The target is a putative HNHc nuclease from Lactobacillaceae, possibly a single domain of it: MRRARAEQRGRDLVIHLDKPLNQDHLETVSGGQGEFYVDFEVADPRRARVQQRRLFFALLHDIETYFVVPSEFLKSMFYTQYEFYTAGKSISLSDATESSVSDANQLLDLVIDFMFEWRVPF

The starting antibody Fv, numbered sequentially along each chain, is: VH: EVQLVQSGAEVKKPGESLKISCKGSGYYFVVYDIGWVRQMPGKGLEWMGVISPYDSVTRYSPSFQGQVTISADKSISTAYLQWSSLKASDTAMYYCARGIGSDDDDYYEEEDFVWGKGTTVTVSS VL: QSVLTQPPSASGTPGQRVTISCSGSSSNLGRANFYWYQQLPGTAPKLFIYRNNERPSGVPDRFSGSKSGTSASLAISGLRSEDEADYYCAAYIRSEQIYVFGTGTKVTVL

Here is the predicted structure of the unmutated complex.
């Protein structure tokens, strides 16, 4: 998915492209017409906080202790679950992540929901 | 409720050692750095340093480097401030606090800031 | 070495506006976030302003913070007797990896 700066002008969304869209693709989907559809998301520009990363791994440690399951397995499981619920977005909180505050919160919600479902104390 | 609970008041003589404590409760202790602040009687606030319980990395104010030791034991959610040999000039109030001295302060929210009530240390001959 | 200098005292009558300056000594403070703390006698400092101009819930809206370059300012509009306290600015300086408190200002309500 391409990221672009955008602004709202009334009911219109103005997107500032750094390069043109694929013209062959546009012609195919529009049937040679000037109009087409886009699916878009408003991106969160805030990089995930250190506190979100630390909380994620602290919760994994609590789950590991409670079920005696390795943290590396739990990490892979929750990253995979995140990809499933976000229709293929990848996430990692291990290092110099490009993940946003919102992405990290969504991952943390998955972990917390798991802990509630399985009655893991936290 | 999120709290930082500090150890009780201390009365010591010069040359004695001392270790005071700051216990975090109501939150995941390893998630937040813990800072230490000195306030000498009738004086202002002085940042002494900070520790990350997550990886035990510490940073000290230049004024306090080599004068004190900051440490943490994450298994009991406790940070420490320690002197190997107290001086009369160490007489002060010592606060621990969450939200002071962390690199990630652009995203701080109000709940990130928590202060202990302080520990009075009196060093006299 | 970065220093945050405040006037030692400030005073006003009830209802007046009092402004406390916090003057930074180093260009390293240009990108720093500033904080303000109120300290009542015998108590721990209380956060009144964070990230230059944000006010925690429970802090009256008559308190406002601002930043200009390497300096910050706390304004108290509609001064009240309960505002009589010591006030400290602070900043985290990323390039030095240190946190610095200002010299402190005693606010007196006349």
């Amino acid at each position: 998915m391409r990221r672009a700066r955008a602004e709202q002008r009334g009911r219109d969304l103005v997107i500032h492209l750094d390069k043109p869209l694929n013209q062959d693709h546009l012609e195919t989907v529009s049937g040679g017409q000037g109009e087409f559809y886009v699916d878009f998301e408003v991106a969160d520009p805030r990089r995930a906080r250190v506190q979100q990363r630390r909380l994620f791994f602290a919760l994994l440690h609590d789950i590991e202790t409670y079920f005696v399951v390795p943290s590396e397995f739990l990490k892979s499981m929750f990253y995979t679950q995140y990809e499933f619920y976000t229709a293929g977005k990848s996430i990692s909180l291990s290092d110099a992540t490009e993940s946003s505050v919102s992405d990290a919160n969504q991952l943390l919600d998955l972990v917390i929901d798991f802990m509630f479902e399985w009655r893991v104390p936290f | 409720e999120v709290q930082l609970v500090q150890s009780g008041a201390e009365v010591k003589k010069p040359g004695e050692s001392l270790k005071i404590s700051c216990k975090g409760s109501g939150y995941y202790f390893v998630v937040y750095d813990i800072g230490w602040v000195r306030q000498m009687p009738g004086k202002g606030l002085e940042w002494m340093g900070v520790i990350s319980p997550y990886d035990s990395v510490t940073r000290y104010s230049p004024s306090f480097q080599g004068q004190v030791t900051i440490s943490a034991d994450k298994s009991i959610s406790t940070a420490y401030l320690q002197w190997s040999s107290l001086k009369a000039s160490d007489t002060a109030m010592y606060y621990c606090a969450r939200g002071i001295g962390s690199d990630d302060d652009d995203y701080y929210e109000e709940e990130d800031f928590v202060w202990g009530k302080g520990t009075t240390v009196t060093v006299s001959s | 070495q970065s220093v945050l200098t405040q006037p030692p005292s400030a005073s006003g009558t009830p209802g007046q506006r009092v402004t406390i300056s916090c003057s930074g000594s180093s260009s390293n403070l240009g990108r720093a976030n500033f904080y303000w703390y109120q300290q009542l006698p015998g108590t721990a400092p209380k956060l009144f302003i964070y990230r230059n101009n944000e006010r925690p819930s429970g802090v009256p809206d008559r308190f406002s913070g601002s930043k200009s370059g390497t300096s910050a300012s706390l304004a108290i509009s509609g001064l009240r007797s309960e505002d009589e306290a010591d006030y400290y600015c602070a900043a985290y300086i990323r390039s030095e990896q240190i946190y610095v408190f200002g010299t402190g200002t005693k606010v007196t309500v006349l």

None of these binders has been made or tested, so every structure and binding effect is computed rather than measured.

## Design 1: VH 108

VH Tyr108 only grazes target Arg49 and Gln51. What verdict would you give p.Tyr108Gly?

Prediction: Neutral; binding is flat, and the starting design remains the current lead. Glycine makes no lasting contact. VH Asp106 gains hydrogen bonds to target Arg49 and Val50, while VH Asp104, Tyr107 and Tyr28 lose contacts. These shifts may roughly cancel.

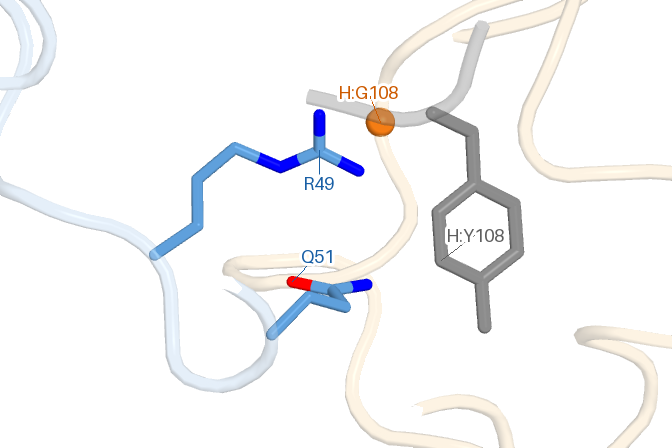
VH p.Tyr108Gly is shown with target Arg49 and Gln51, the old side chain in gray, the new in orange and the target's residues in blue. Dashes in these pictures mark polar contacts in a single prediction; a bond that most other predictions lack is treated as absent in the text.

## Design 2: VH 30

VH Val30 brushes target Arg54 and Ala58. Does p.Val30Tyr push affinity up or down?

Prediction: Down, by a lot. The model finds no convincing placement for the binder. A large ring may not fit so close to the target's helix.

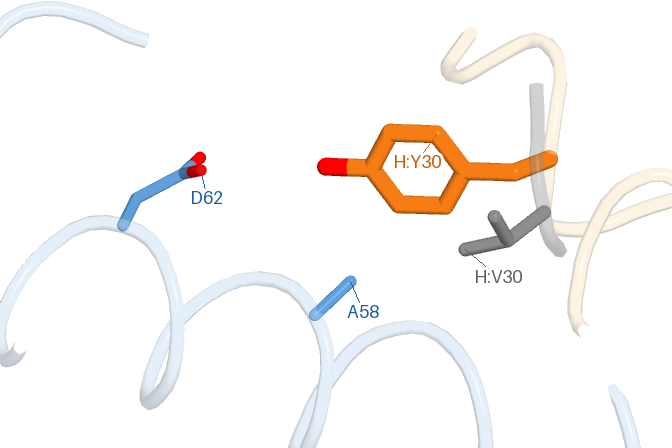
VH p.Val30Tyr is shown with target Ala58 and Asp62.

## Design 3: VH 107

VH Tyr107, in CDR-H3, rests against target Arg46 and Arg49. How does p.Tyr107Gln affect binding strength?

Prediction: It increases, and this becomes the current lead. Gln107 stays against Arg49 and hydrogen-bonds to the backbone of target Arg47. VH Asp104 moves its hydrogen bond from target Val50 to Gln51. A flexible amide probably suits the exposed backbone of this target loop.

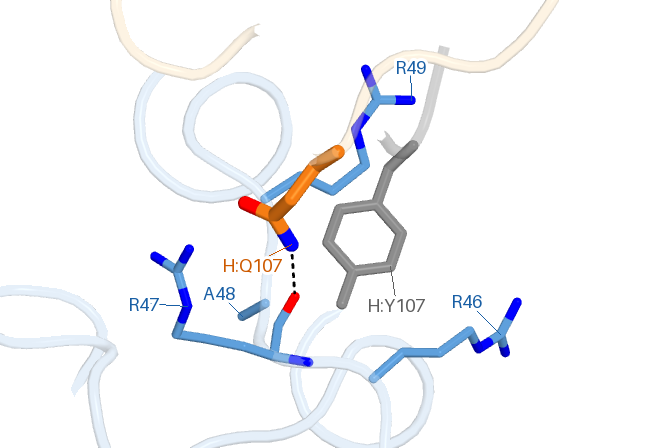
VH p.Tyr107Gln is shown with target Arg46, Arg47, Ala48 and Arg49.

## Design 4: VH 54

VH Tyr54, in CDR-H2, lies against target Arg54. What is the binding outcome of p.Tyr54Ile?

Prediction: A large reduction, so the change is set aside. No reliable complex emerges, which leaves no new contacts to explain the loss.

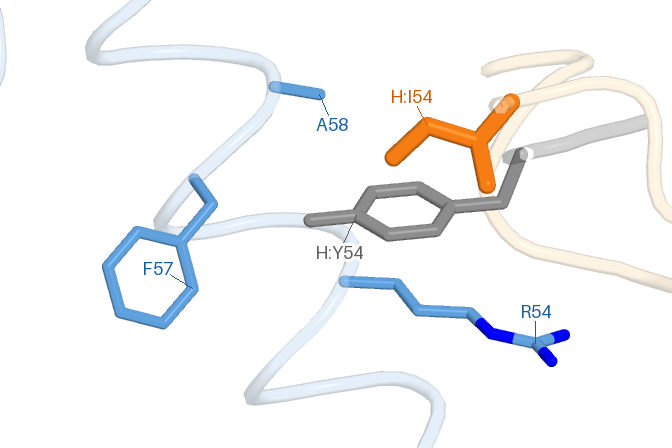
VH p.Tyr54Ile is shown with target Arg54, Phe57 and Ala58.

## Design 5: VH 30, 54 and 108

In the current lead, VH Val30 skims target Arg54 and Ala58, VH Tyr54 leans on Arg54, and VH Tyr108 hydrogen-bonds to target Gln51. Is combining p.Val30Thr, p.Tyr54Ile and p.Tyr108Ser better, worse or a tie?

Prediction: Better, and all three changes enter the current lead. Thr30 keeps valine's light contacts, Ile54 sits against target Arg54, and Ser108 just reaches target Arg49. VH Tyr28 gains packing with target Ala58 and Asp62, while VH Asp104 leaves target Val50 and forms a salt bridge with Arg49.

No single change can take the credit. Since p.Tyr54Ile alone scores so poorly, its effect apparently depends on the changes accompanying it.

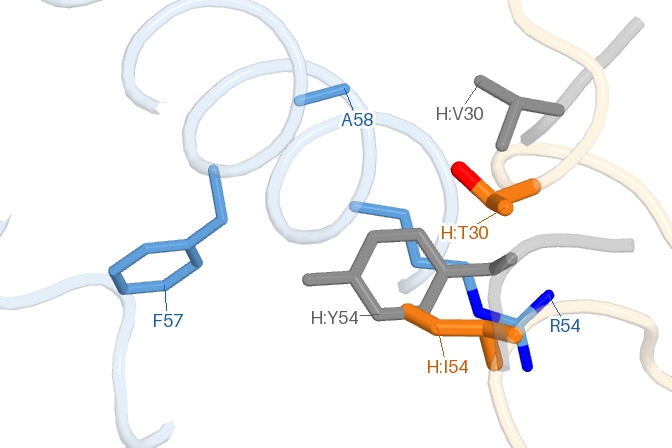
VH p.Tyr54Ile and p.Val30Thr are shown with target Arg54, Phe57 and Ala58.

## Design 6: VH 32, 52 and 109

VH Tyr32 rests on target Gln51, while VH Ser52 and Glu109 lightly touch target Arg54 and Arg49, respectively. What is your verdict on p.Tyr32Phe, p.Ser52Gly and p.Glu109Gln together?

Prediction: Neutral; binding holds level, and the current lead stands. Phe32 still meets Gln51, Gly52 has no stable contact, and Gln109 remains marginal. Unless opposing effects cancel, the tyrosine's hydroxyl seems dispensable.

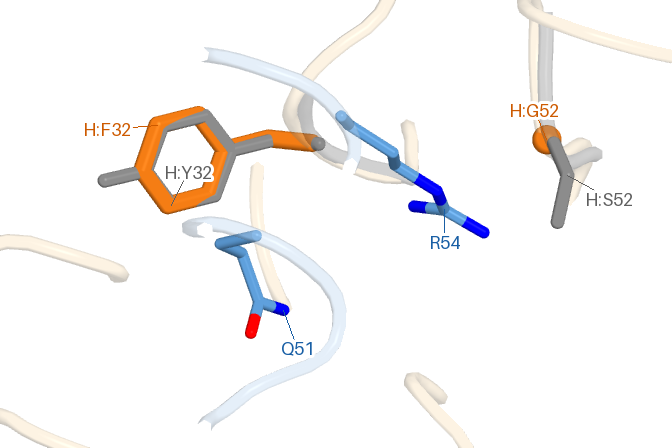
VH p.Tyr32Phe and p.Ser52Gly are shown with target Gln51 and Arg54.

## Design 7: VH 32

The ring of VH Tyr32 lies against target Gln51. Which way would you say p.Tyr32Leu moves affinity?

Prediction: Down. Leucine still reaches Gln51, but VH Asp104 loses its hydrogen bond to that residue, and VH Asp106 loses a salt bridge with target Arg47. A flat ring may hold Gln51 in position better than a branched chain can.

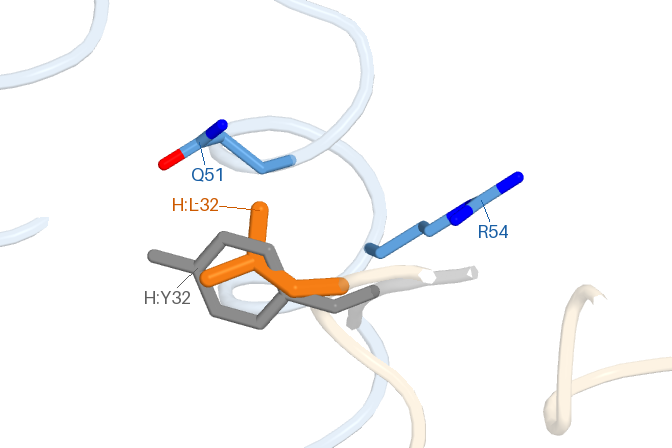
VH p.Tyr32Leu is shown with target Gln51 and Arg54.

## Design 8: VH 28, 32 and 112

VH Tyr28 covers target Leu55, Ala58, Leu59 and Asp62, hydrogen-bonding to the last. VH Tyr32 contacts target Gln51, and VH Asp112 forms a salt bridge with target Arg49. What impact do p.Tyr28Met, p.Tyr32Asp and p.Asp112Tyr have on binding strength?

Prediction: It decreases sharply. The binder has no dependable position on the target. Losing both rings and a charge pair is a plausible cause, but their shares cannot be separated.

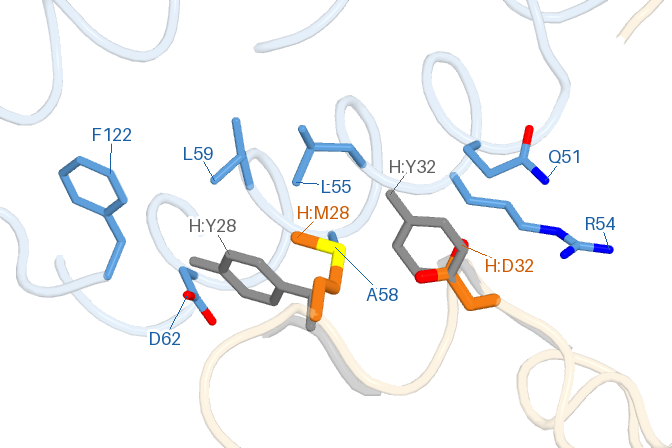
VH p.Tyr28Met and p.Tyr32Asp, laid onto the earlier design's pose, are shown with target Gln51, Arg54, Leu55, Ala58, Leu59, Asp62 and Phe122.

## Design 9: VH 28, 30 and 31

In CDR-H1, VH Tyr28 spans the target patch from Leu55 to Asp62, and VH Thr30 grazes target Arg54 and Ala58. VH Val31 nestles against target Gln51, Arg54 and Leu55, its backbone hydrogen-bonding to Arg54. What comes of p.Tyr28Leu, p.Thr30Gln and p.Val31Ile?

Prediction: A large reduction in binding. Gln30 and Ile31 preserve their predecessors' contacts, but Leu28 manages only a faint touch on Leu55, and VH Asp104 loses its bond to Gln51. Position 28 is the likeliest cause, though this design does not isolate it.

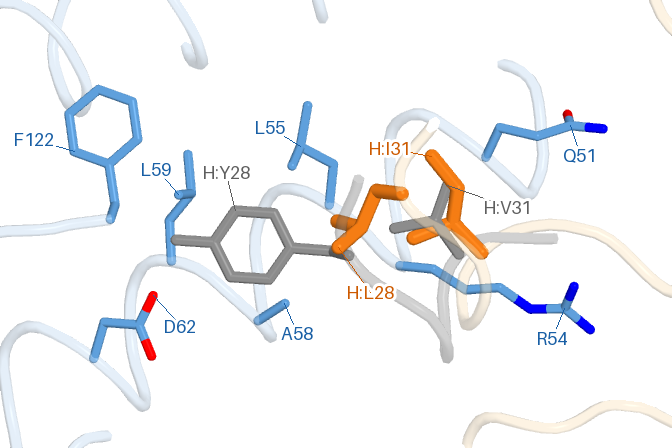
VH p.Val31Ile and p.Tyr28Leu are shown with target Gln51, Arg54, Leu55, Ala58, Leu59, Asp62 and Phe122.

## Design 10: VH 28, 104 and 107

VH Tyr28 lies along the target's helix, VH Asp104 bonds to target Arg49 and Gln51, and VH Gln107 touches and hydrogen-bonds to target Arg47 and Arg49. Would you tag p.Tyr28Leu with p.Asp104Ile and p.Gln107Met as better, worse or a tie?

Prediction: Far worse. The model cannot settle on a bound arrangement. None of the new side chains can replace the old hydrogen bonds, which probably weakens the grip on both helix and loop.

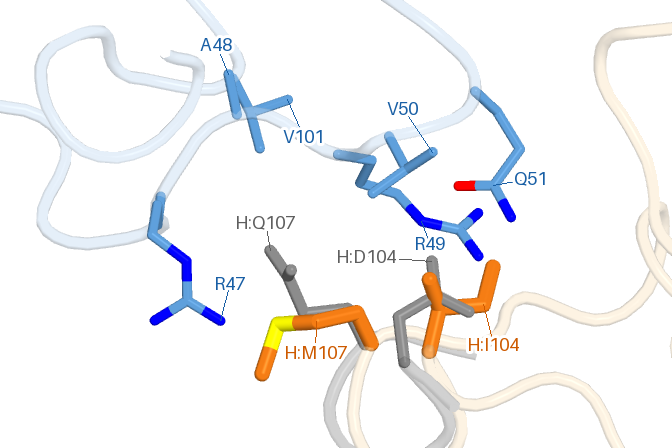
VH p.Gln107Met and p.Asp104Ile, laid onto the earlier design's pose, are shown with target Arg47, Ala48, Arg49, Val50, Gln51 and Val101.

## Design 11: VH 28

VH Tyr28 contacts target Leu55, Ala58 and Leu59 and hydrogen-bonds to Asp62. What verdict would you give p.Tyr28Ile alone?

Prediction: Strongly unfavourable; binding goes down. Isoleucine only skims the hydrophobic residues and misses Asp62, and VH Asp104 again loses its bond to target Gln51. Hydrophobicity alone seems insufficient here: tyrosine offers both a broad ring and a hydroxyl that reaches the acid.

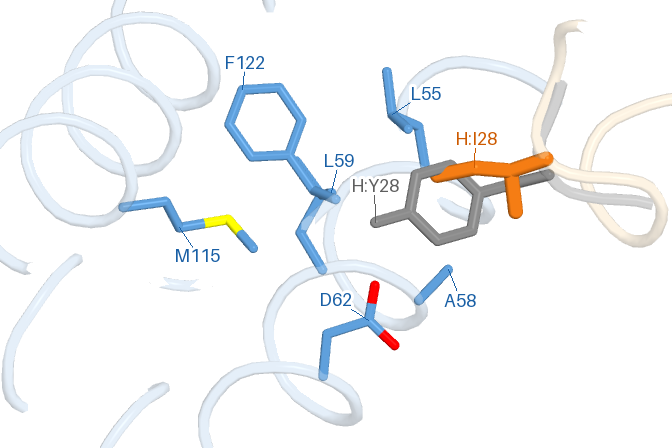
VH p.Tyr28Ile is shown with target Leu55, Ala58, Leu59, Asp62, Met115 and Phe122.

## Design 12: VH 104

VH Asp104 makes a salt bridge with target Arg49 and a hydrogen bond with Gln51. Does p.Asp104Ser send affinity up or down?

Prediction: Neither direction, it seems, so the current lead keeps aspartate. Serine gives up the salt bridge but retains the bond to Gln51, and VH Glu109 settles against Arg49. With other acidic residues near that arginine, this charge may be redundant.

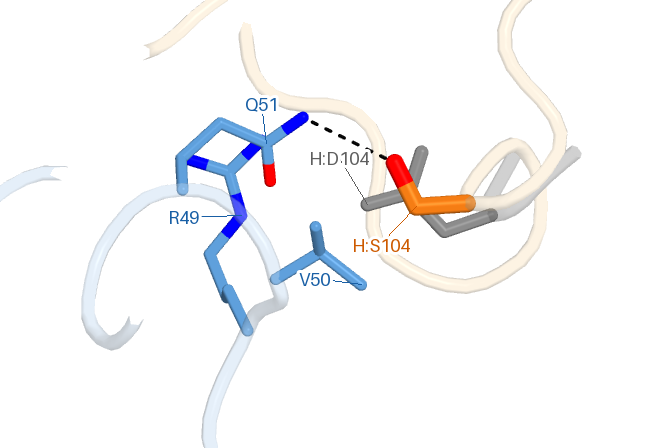
VH p.Asp104Ser is shown with target Arg49, Val50 and Gln51.

## Design 13: VH 32

VH Tyr32 presses against target Gln51. How does p.Tyr32Ser affect binding strength?

Prediction: It decreases steeply, and no credible complex is found. Serine keeps a hydroxyl but is probably too small to supply the ring's surface.

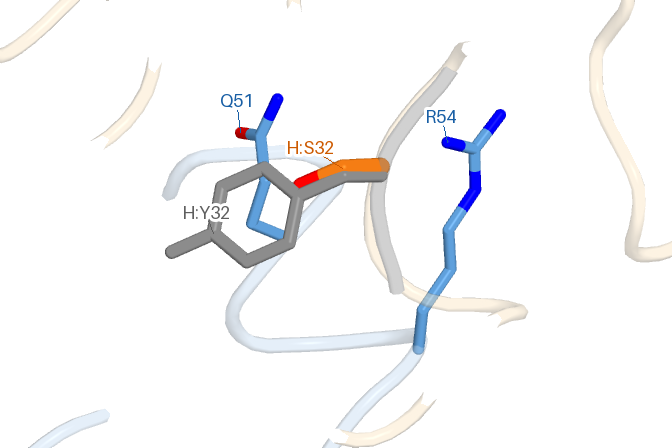
VH p.Tyr32Ser, laid onto the earlier design's pose, is shown with target Gln51 and Arg54.

## Design 14: VH 32

Again the contact in question is VH Tyr32 against target Gln51. What is the binding outcome of p.Tyr32Asn?

Prediction: A large reduction, with the binder's placement left uncertain. An amide could in principle hydrogen-bond to glutamine, but the variants here together suggest that ring packing matters more.

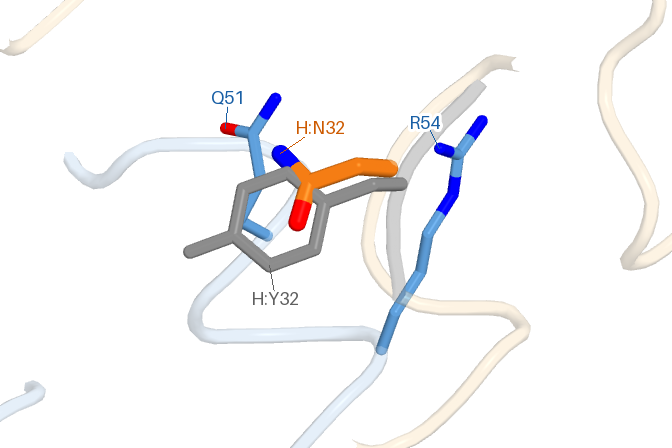
VH p.Tyr32Asn, laid onto the earlier design's pose, is shown with target Gln51 and Arg54.

## What the predictions favour

The best overall is design 5, carrying VH p.Val30Thr, p.Tyr54Ile, p.Tyr107Gln and p.Tyr108Ser, with VL unchanged. It is predicted to bind far better than the start, with moderate confidence in the modelled interface.

Its sequence is: VH: EVQLVQSGAEVKKPGESLKISCKGSGYYFTVYDIGWVRQMPGKGLEWMGVISPIDSVTRYSPSFQGQVTISADKSISTAYLQWSSLKASDTAMYYCARGIGSDDDDQSEEEDFVWGKGTTVTVSS VL: QSVLTQPPSASGTPGQRVTISCSGSSSNLGRANFYWYQQLPGTAPKLFIYRNNERPSGVPDRFSGSKSGTSASLAISGLRSEDEADYYCAAYIRSEQIYVFGTGTKVTVL

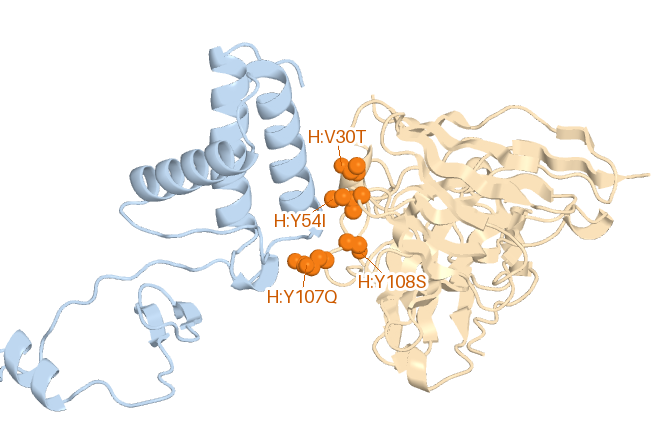
The whole final complex shows the target in pale blue, the binder in pale orange and the side chains that differ from the start as orange spheres.

Along the target's helix, the predictions favour tyrosine at VH 28, covering Leu55, Ala58 and Leu59 and bonding to Asp62, and an aromatic ring at VH 32 against Gln51. Target Arg54 is held by VH Val31, Ile54 and a salt bridge from Asp33, which is never varied.

At the target's basic loop, they favour polar partners: glutamine at VH 107 for the Arg47 backbone, with VH Asp106 and Asp112 pairing with Arg47 and Arg49. VH 104 accepts aspartate or serine, either of which bonds to target Gln51.

The predictions argue against aliphatic replacements at VH 28, leucine or small polar residues at VH 32, tyrosine at VH 30, and isoleucine at VH 54 without its accompanying changes.